The target was a Bacillus glutaredoxin family protein: MLVVLYSDDNCFYCQKQKEWFDAQNVEFDERDISKEKNLKEVQQLGAIGVPFTVIYKEYETIKISGLNYKKLKKHLGLV

The starting binder was an antibody Fv: VH: QVQLVQSGPEVKKPGTSMKISCKASGFTFTKYRVQWVRQARGQRLEWIGWIKIDSGLTNYAQKFQERVTITRDMSTSTAYMELSSLRSEDTAVYYCAALFFKGQIYDYWGQGTLVTVSS VL: DIQMTQSPSSLSASVGDRVTITCRASQSDDNYLNWYQQKPGRAPKLLIYAADKLQSGVPSRFSGSGSGTDFTLTISSLQPEDFATYYCQQDLLFQSTFGQGTKLEIK

The two are predicted to dock like this:
């Protein structure tokens, strides 16, 4: 399972998302949208903003907009 | 003293372009995202787009995508917004705003620039 | 794009009154909502960010609440300087939409 977080270094909600992942002991790959490659990627994924989380599982890919802790817990197997 | 100072009011003819400057002082300009917002008389605020000052990367509202260009000059701490193919419905007050987050939100606004488009 | 609808469009109130203004987003994704105050001839001023966080330097009589699609700005005891137009904003980095505004007037 691979967790990718698209973020911006100048974003309140992105800081909160990273704090939440750390508190849940979730490892993630951070992709900063200040880099043009990452900005294009997140927009091609259909995001309307950041934070934007993509969870790559064996048979599915889950896209989560914002601080949706309910969806994050569900798809990360956290209770 | 922290401030954003915008260029003065403009009167333009339809079909021309306008360009507004937004000069920052009293803070580290390169750390901010600068956005542009306009307000026609008696109407709601309307978001135009932003520029990240350090990278120069921009993002524009779909409505303005074909007509707007946002730029910056880091040596003068100035952001610019250019709108082309002006129409009467572009008559509005245009604002720049600088946004930065580090532990708290820093949100500074320019005084606004009235642009009047008339024949 | 997300549509933001404010209610009421205008409101008359007296100094000392408790005032509530509502904002509804057309989509129920995690909506991070800001509230702005604007006086005539002035730029907007940020009051509330992230739905319920009070901006530095803003009086504690202002508060925000809500989640999902429904958000509220409350002024607990109206002061003379609070007569202004209030806007909600959904700011999602690649999309930003303001409500139509609520004009708060002296009764």
């Amino acid at each position: 399972m691979l967790v990718v977080l698209y973020s911006d270094d100048n974003c309140f909600y992105c800081q909160k998302q990273k704090e939440w992942f750390d508190a849940q002991n979730v490892e993630f790959d951070e992709r900063d949208i200040s880099k043009e490659k990452n900005l294009k990627e997140v927009q091609q994924l259909g995001a309307i903003g950041v934070p934007f989380t993509v969870i790559y599982k064996e048979y599915e890919t889950i896209k989560i907009s914002g601080l949706n802790y309910k969806k994050l817990k569900k798809h990360l197997g956290l209770v | 003293q922290v401030q954003l100072v915008q260029s003065g009011p403009e009167v333009k003819k339809p079909g021309t372009s306008m360009k507004i400057s937004c000069k920052a002082s009293g803070f580290t300009f390169t750390k901010y995202r600068v956005q542009w917002v306009r307000q026609a008389r008696g109407q709601r605020l309307e978001w135009i787009g932003w520029i990240k000052i350090d990278s120069g990367l921009t993002n524009y509202a779909q409505k303005f995508q074909e007509r707007v260009t946002i730029t910056r000059d880091m040596s003068t701490s100035t952001a610019y917004m250019e709108l082309s193919s002006l129409r009467s419905e572009d008559t509005a007050v245009y604002y720049c705003a600088a946004l930065f987050f580090k532990g708290q939100i820093y949100d500074y606004w320019g005084q606004g620039t009235l642009v009047t488009v008339s024949s | 794009d997300i549509q933001m609808t404010q209610s009421p469009s205008s409101l008359s109130a007296s100094v000392g009154d408790r005032v509530t203004i509502t904002c509804r987003a057309s989509q129920s994704d995690d909506n991070y909502l800001n509230w702005y105050q604007q006086k005539p001839g002035r730029a907007p001023k940020l009051l509330i960010y992230a739905a319920d966080k009070l901006q530095s330097g803003v009086p504690s009589r202002f508060s925000g609440s809500g989640s999902g699609t429904d958000f509220t700005l409350t002024i607990s005891s109206l002061q003379p300087e609070d007569f202004a137009t209030y806007y909600c904003q959904q700011d999602l980095l690649f999309q930003s939409t303001f409500g139509q505004g609520t004009k708060l007037e002296i009764k």

Binder residues are marked VH or VL and target residues are unmarked, with numbering sequential along each chain. All structures and effects were predicted computationally, and no binding was measured.

The site spanned the D8 to C11 loop and adjoining helix, the stretch from I33 to Q43, and the loops around I48 and G66. At the start, VH K52 formed salt bridges with D8 and D9, CDR-H3 met N10, aromatic side chains flanked F12 and Y13, and CDR-L3 lay along I48 to V50. Each trial edited the parent, the best design up to that point.

## Trial 1: VL N31Y + L92T

VL N31 in CDR-L1 had no stable contact, while VL L92 in CDR-L3 touched I48 and shared a backbone hydrogen bond with G49. The pair was computed to be favorable and was carried forward. VL Y31 lay against I48 to V50, S65 and G66, hydrogen bonding to the G49, P51 and G66 backbone. VL T92 bonded to the I48 and V50 backbone, and VH R33 gained a salt bridge with D8. Satisfying exposed loop backbone probably helped, though neither edit was isolated.

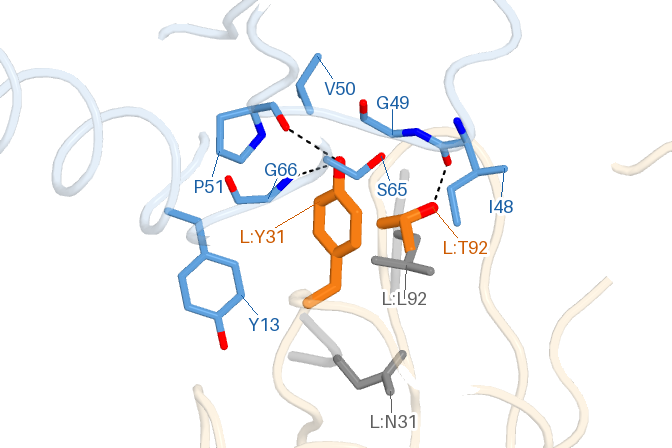
VL N31Y + L92T near I48 to P51 and G66, with old side chains gray, new ones orange and target residues blue. The close-ups each come from a single predicted structure, whose polar contacts are dashed; the text counts only contacts that most of the models share.

## Trial 2: VH Y32R + F101R

VH Y32 in CDR-H1 grazed N10, and VH F101 in CDR-H3 rested against F12 and Q15. The variant was a poorer predicted binder and was discarded. VH R32 remained peripheral, VH R101 shifted to N10 and C11, and VL Y49 lost F12. Arginine may have been a poor substitute for an aromatic ring beside F12.

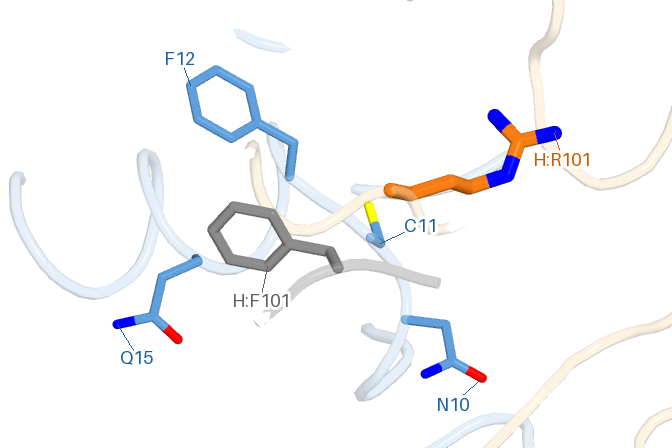
VH F101R with N10, C11, F12 and Q15.

## Trial 3: VL L93H + F94Y

In CDR-L3, VL L93 touched D8, I33 and V50, and VL F94 touched L39, V42, Q43 and A47 to V50. These edits were computed to be unfavorable, so the parent stood. VL H93 hydrogen bonded to D8 and VL Y94 to Q43, but those target residues lost their bonds to VH R33 and VH N59, respectively. The polar groups apparently displaced existing partners while sacrificing hydrophobic contact.

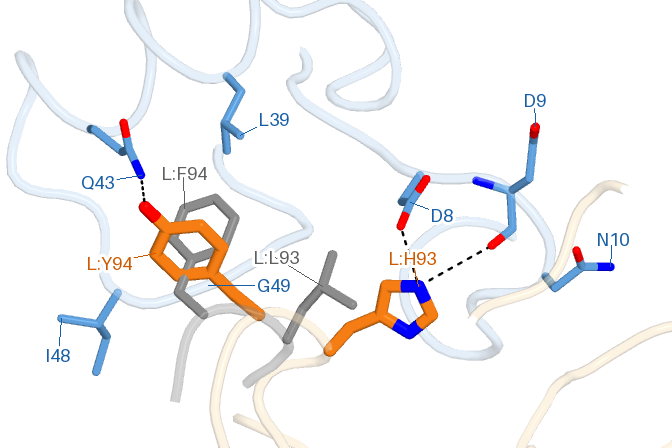
VL L93H + F94Y with D8, L39, Q43 and I48.

## Trial 4: VL D30T + Y31Q

VL D30 in CDR-L1 lay along G66 to N68, paired with the L67 backbone, while VL Y31 bridged the I48 and G66 loops. A poorer predicted binder resulted and was set aside. VL T30 had no persistent contact, and VL Q31 only brushed Y13. Detachment of CDR-L1 from G66 to N68 was the likely cost.

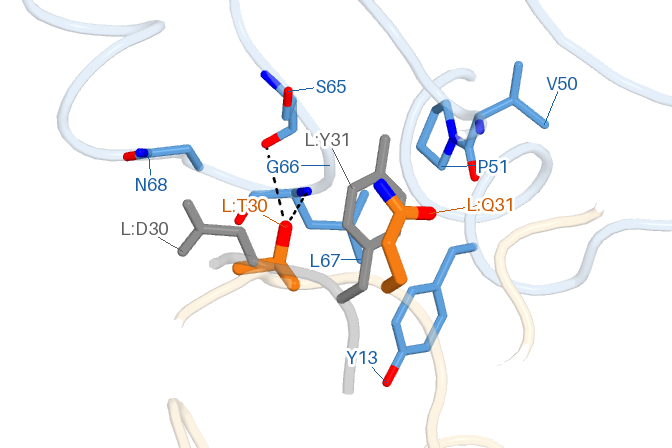
VL D30T + Y31Q with Y13, V50 and S65 to N68.

## Trial 5: VL F94R

VL F94 occupied the largely nonpolar surface between the L39 helix and the I48 loop. Arginine there was computed to be strongly unfavorable and was rejected. The variant could not be placed reliably on the target, leaving its contacts unknown. Burying a charge among hydrophobic residues was a plausible penalty.

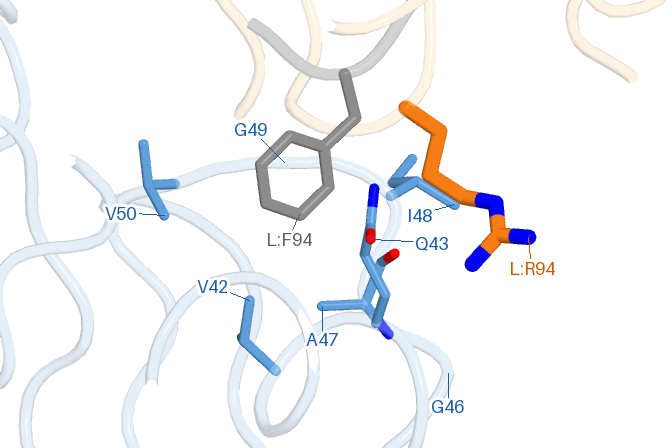
VL F94R laid onto the parent's pose, with V42, Q43 and G46 to V50.

## Trial 6: VH L99T

VH L99 in CDR-H3 had no lasting target contact in the parent. Threonine gave a better predicted binder, which became the parent. VH T99 also lacked stable contact, so the interface did not explain the gain.

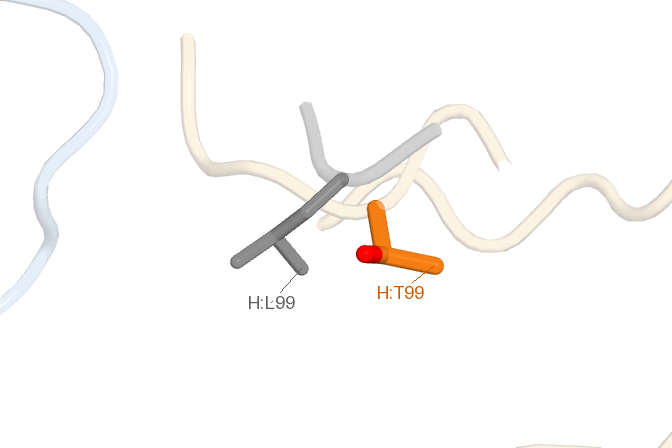
VH L99T, with no target residue near enough to draw.

## Trial 7: VL Y49D + T92N

The framework residue VL Y49 leaned on F12, and VL T92 bonded to the I48 and V50 backbone. Together the edits were computed to be strongly unfavorable, and neither was kept. VL N92 preserved those bonds, but VL D49 left F12, and the salt bridges from VH R33 to D8 and VH K52 to D9 disappeared. Trading aromatic cover of F12 for a carboxylate may have contributed, although the edits were not separated.

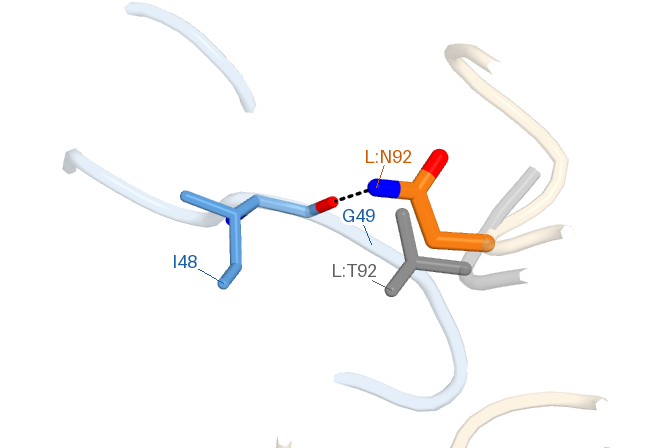
VL T92N with I48 and G49.

## Trial 8: VL Y32Q

VL Y32 in CDR-L1 sat against F12 and Y13. The edit was computed to be favorable and was retained. VL Q32 touched the same residues, while VL F94 gained I33 and VL Y31 lost its bond to P51. A ring seemed unnecessary here, but the contacts offered no clear reason for the improvement.

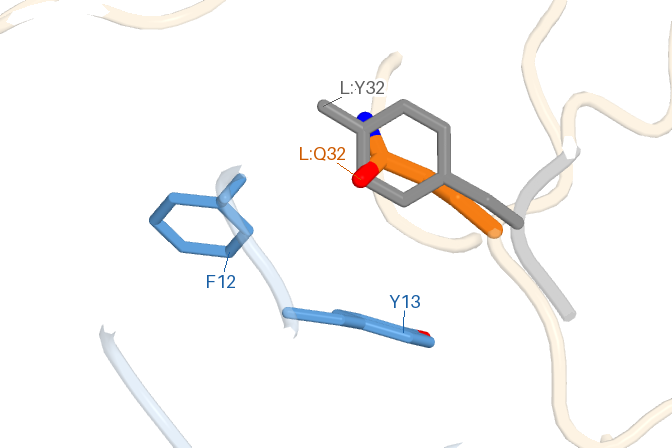
VL Y32Q with F12 and Y13.

## Trial 9: VH D54G

VH D54 in CDR-H2 had begun near the like-charged D9 but had no regular contact in the parent. The glycine variant was a much poorer predicted binder and was dropped. VH G54 made no stable contact either, yet VH F101 lost C11 and its backbone pairing with N10, and VL Y31 lost its bond to G66. Local contacts did not explain this, though glycine may have loosened the loop.

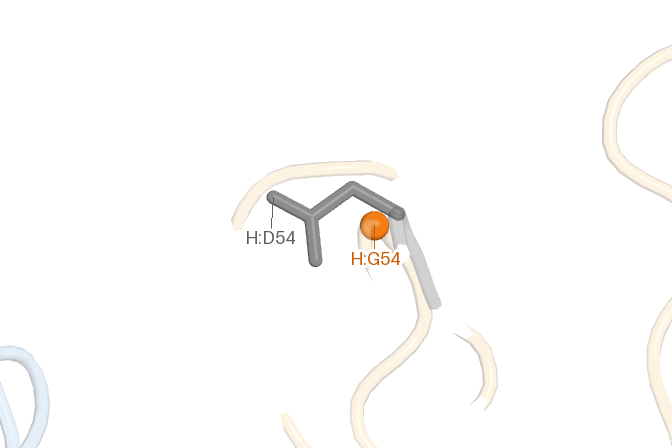
VH D54G, with no target residue within drawing range.

## Trial 10: VH Y32L

VH Y32 made only glancing contact with N10. Leucine was computed to be unfavorable, leaving the parent in place. VH L32 had no consistent contact, while VL Q32 lost F12 and VL Y31 its bond to G66. The tyrosine may have supported the binding loops indirectly, which would also fit trial 2.

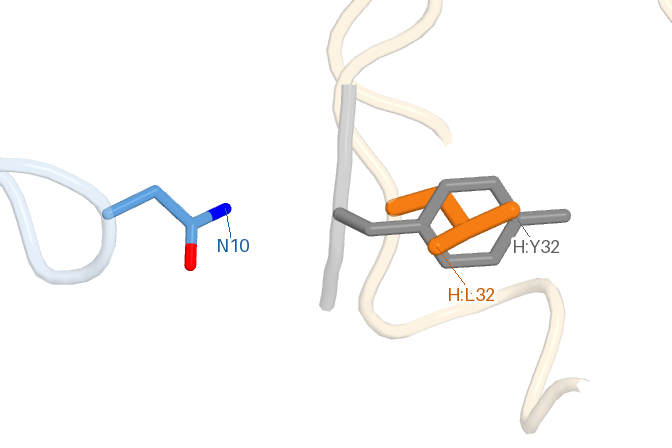
VH Y32L with N10.

## Trial 11: VL Y49I

VL Y49, still against F12, was now edited alone. The result was a poorer predicted binder and was not adopted. Neither VL I49 nor VL Q32 held contact with F12. Taken with trial 7, this suggested that the position needed the reach or flat face of a ring, beyond simple hydrophobicity.

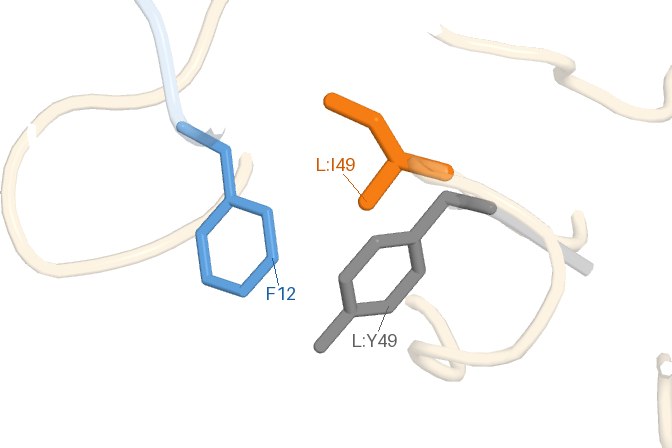
VL Y49I with F12.

## Trial 12: VL Y31D + T92Q

VL Y31 hydrogen bonded to the G49 and G66 backbone, and VL T92 to that of I48 and V50. Predicted binding was essentially unchanged, and the parent was kept. VL D31 merely skimmed Y13, and VL Q92 touched I48 without the former bonds. New contacts from VH K31 to D9 and VH W50 to L39 may have compensated. The contacts did not fully explain the tie, but the residues from trial 1 appeared replaceable.

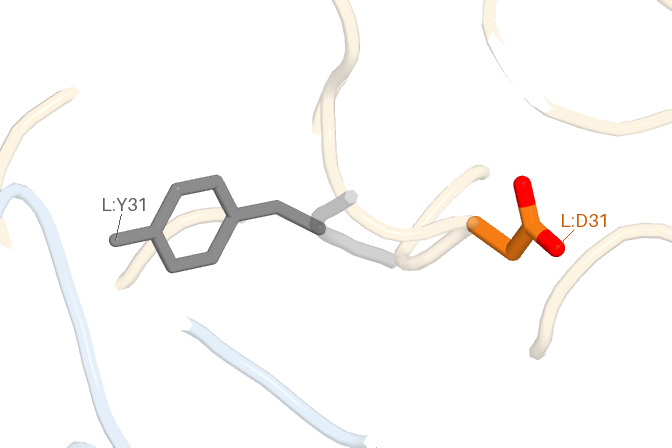
VL Y31D, with the parent laid onto the new pose and no target residue near enough to draw.

## Trial 13: VL L93I + F94L

VL L93 contacted D8, I33 and V50, while VL F94 spread across I33, L39, V42, Q43 and A47 to V50. This pair yielded a better predicted binder and was carried forward. VL I93 touched D8, C11 and V50, and VL L94 only I48 and G49. VH K52 gained contact with S34, and VH N59 a hydrogen bond to Q43. A less bulky but still hydrophobic loop may have let VH settle more closely.

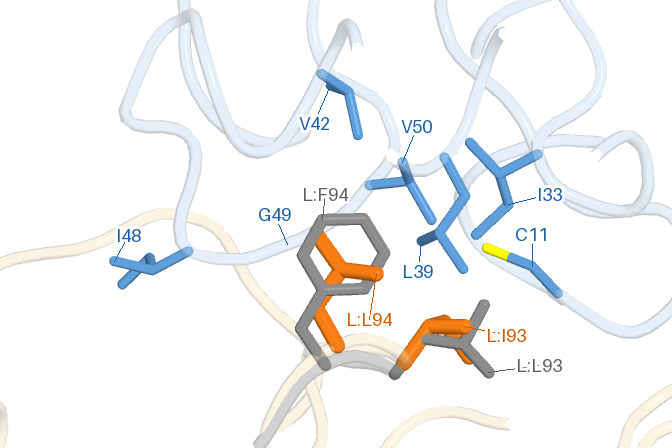
VL L93I + F94L with C11, I33, L39, V42 and I48 to V50.

## Trial 14: VL Q95S

VL Q95 in CDR-L3 rested on I48. Serine was computed to be about neutral and was not taken up. VL S95 scarcely reached I48, suggesting that this contact contributed little.

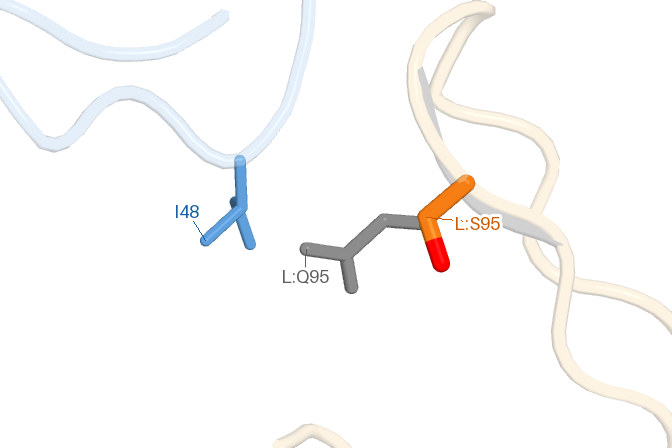
VL Q95S with I48.

## Trial 15: VL D30K

VL D30 ran along G66 to N68, pairing with the L67 backbone and hydrogen bonding to N68. Reversing its charge gave a comparable predicted binder, so the parent remained. VL K30 lost the N68 bond but kept the packing and backbone pairing. Those features, both lost in trial 4, probably mattered more than charge.

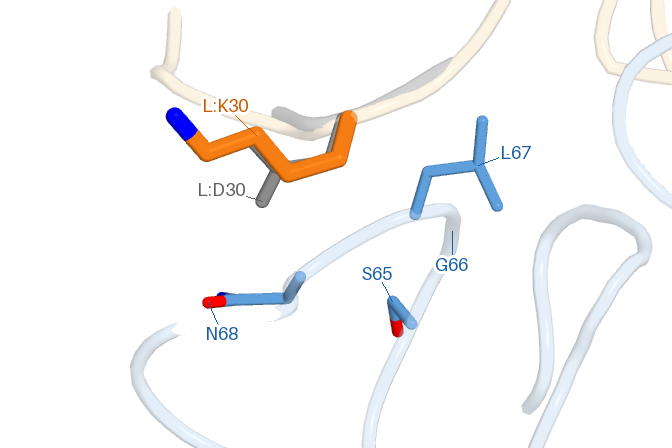
VL D30K with S65 to N68.

## Trial 16: VH K102R

VH K102 in CDR-H3 lay at the fringe of N10. The edit made no appreciable computed difference and was not retained. VH R102 was equally marginal, consistent with a conservative exchange at the edge of the interface.

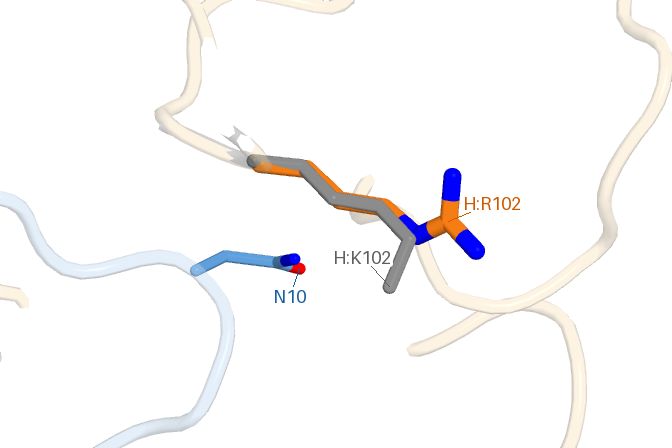
VH K102R with N10.

## The final design and the target's preferences

The best design came from trial 13 and was a far better predicted binder than the start. It carried VH L99T and VL N31Y + Y32Q + L92T + L93I + F94L.

Its sequence was: VH: QVQLVQSGPEVKKPGTSMKISCKASGFTFTKYRVQWVRQARGQRLEWIGWIKIDSGLTNYAQKFQERVTITRDMSTSTAYMELSSLRSEDTAVYYCAATFFKGQIYDYWGQGTLVTVSS VL: DIQMTQSPSSLSASVGDRVTITCRASQSDDYQLNWYQQKPGRAPKLLIYAADKLQSGVPSRFSGSGSGTDFTLTISSLQPEDFATYYCQQDTILQSTFGQGTKLEIK

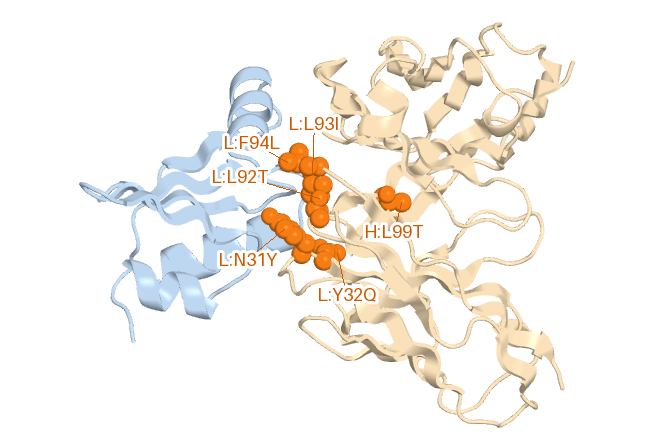
The final complex, with the target pale blue, the binder pale orange and side chains that differ from the start as orange spheres.

The predictions favored a binder that met D8 and D9 with positive side chains, VH R33 and VH K52, and covered F12 with aromatic rings, VH F101 and VL Y49. Beside I48 to V50, they favored hydrophobic residues at VL 93 and 94, with isoleucine and leucine the best pair tried. Exposed backbone from I48 to V50 and at G66 and L67 was engaged by VL D30, VL Y31 and VL T92, although VL 30 tolerated either charge and the other two could be replaced together. Glutamine at VL 32 and threonine at VH 99 were preferred for unclear reasons, while the edits at VL 95 and VH 102 mattered little.

The predictions disfavored arginine at VL 94, a more polar pair at VL 93 and 94, loss of the ring at VL 49, and withdrawal of CDR-L1 from G66 to N68. They also favored keeping VH Y32 and VH D54, so sparse target contact did not make a residue safe to edit.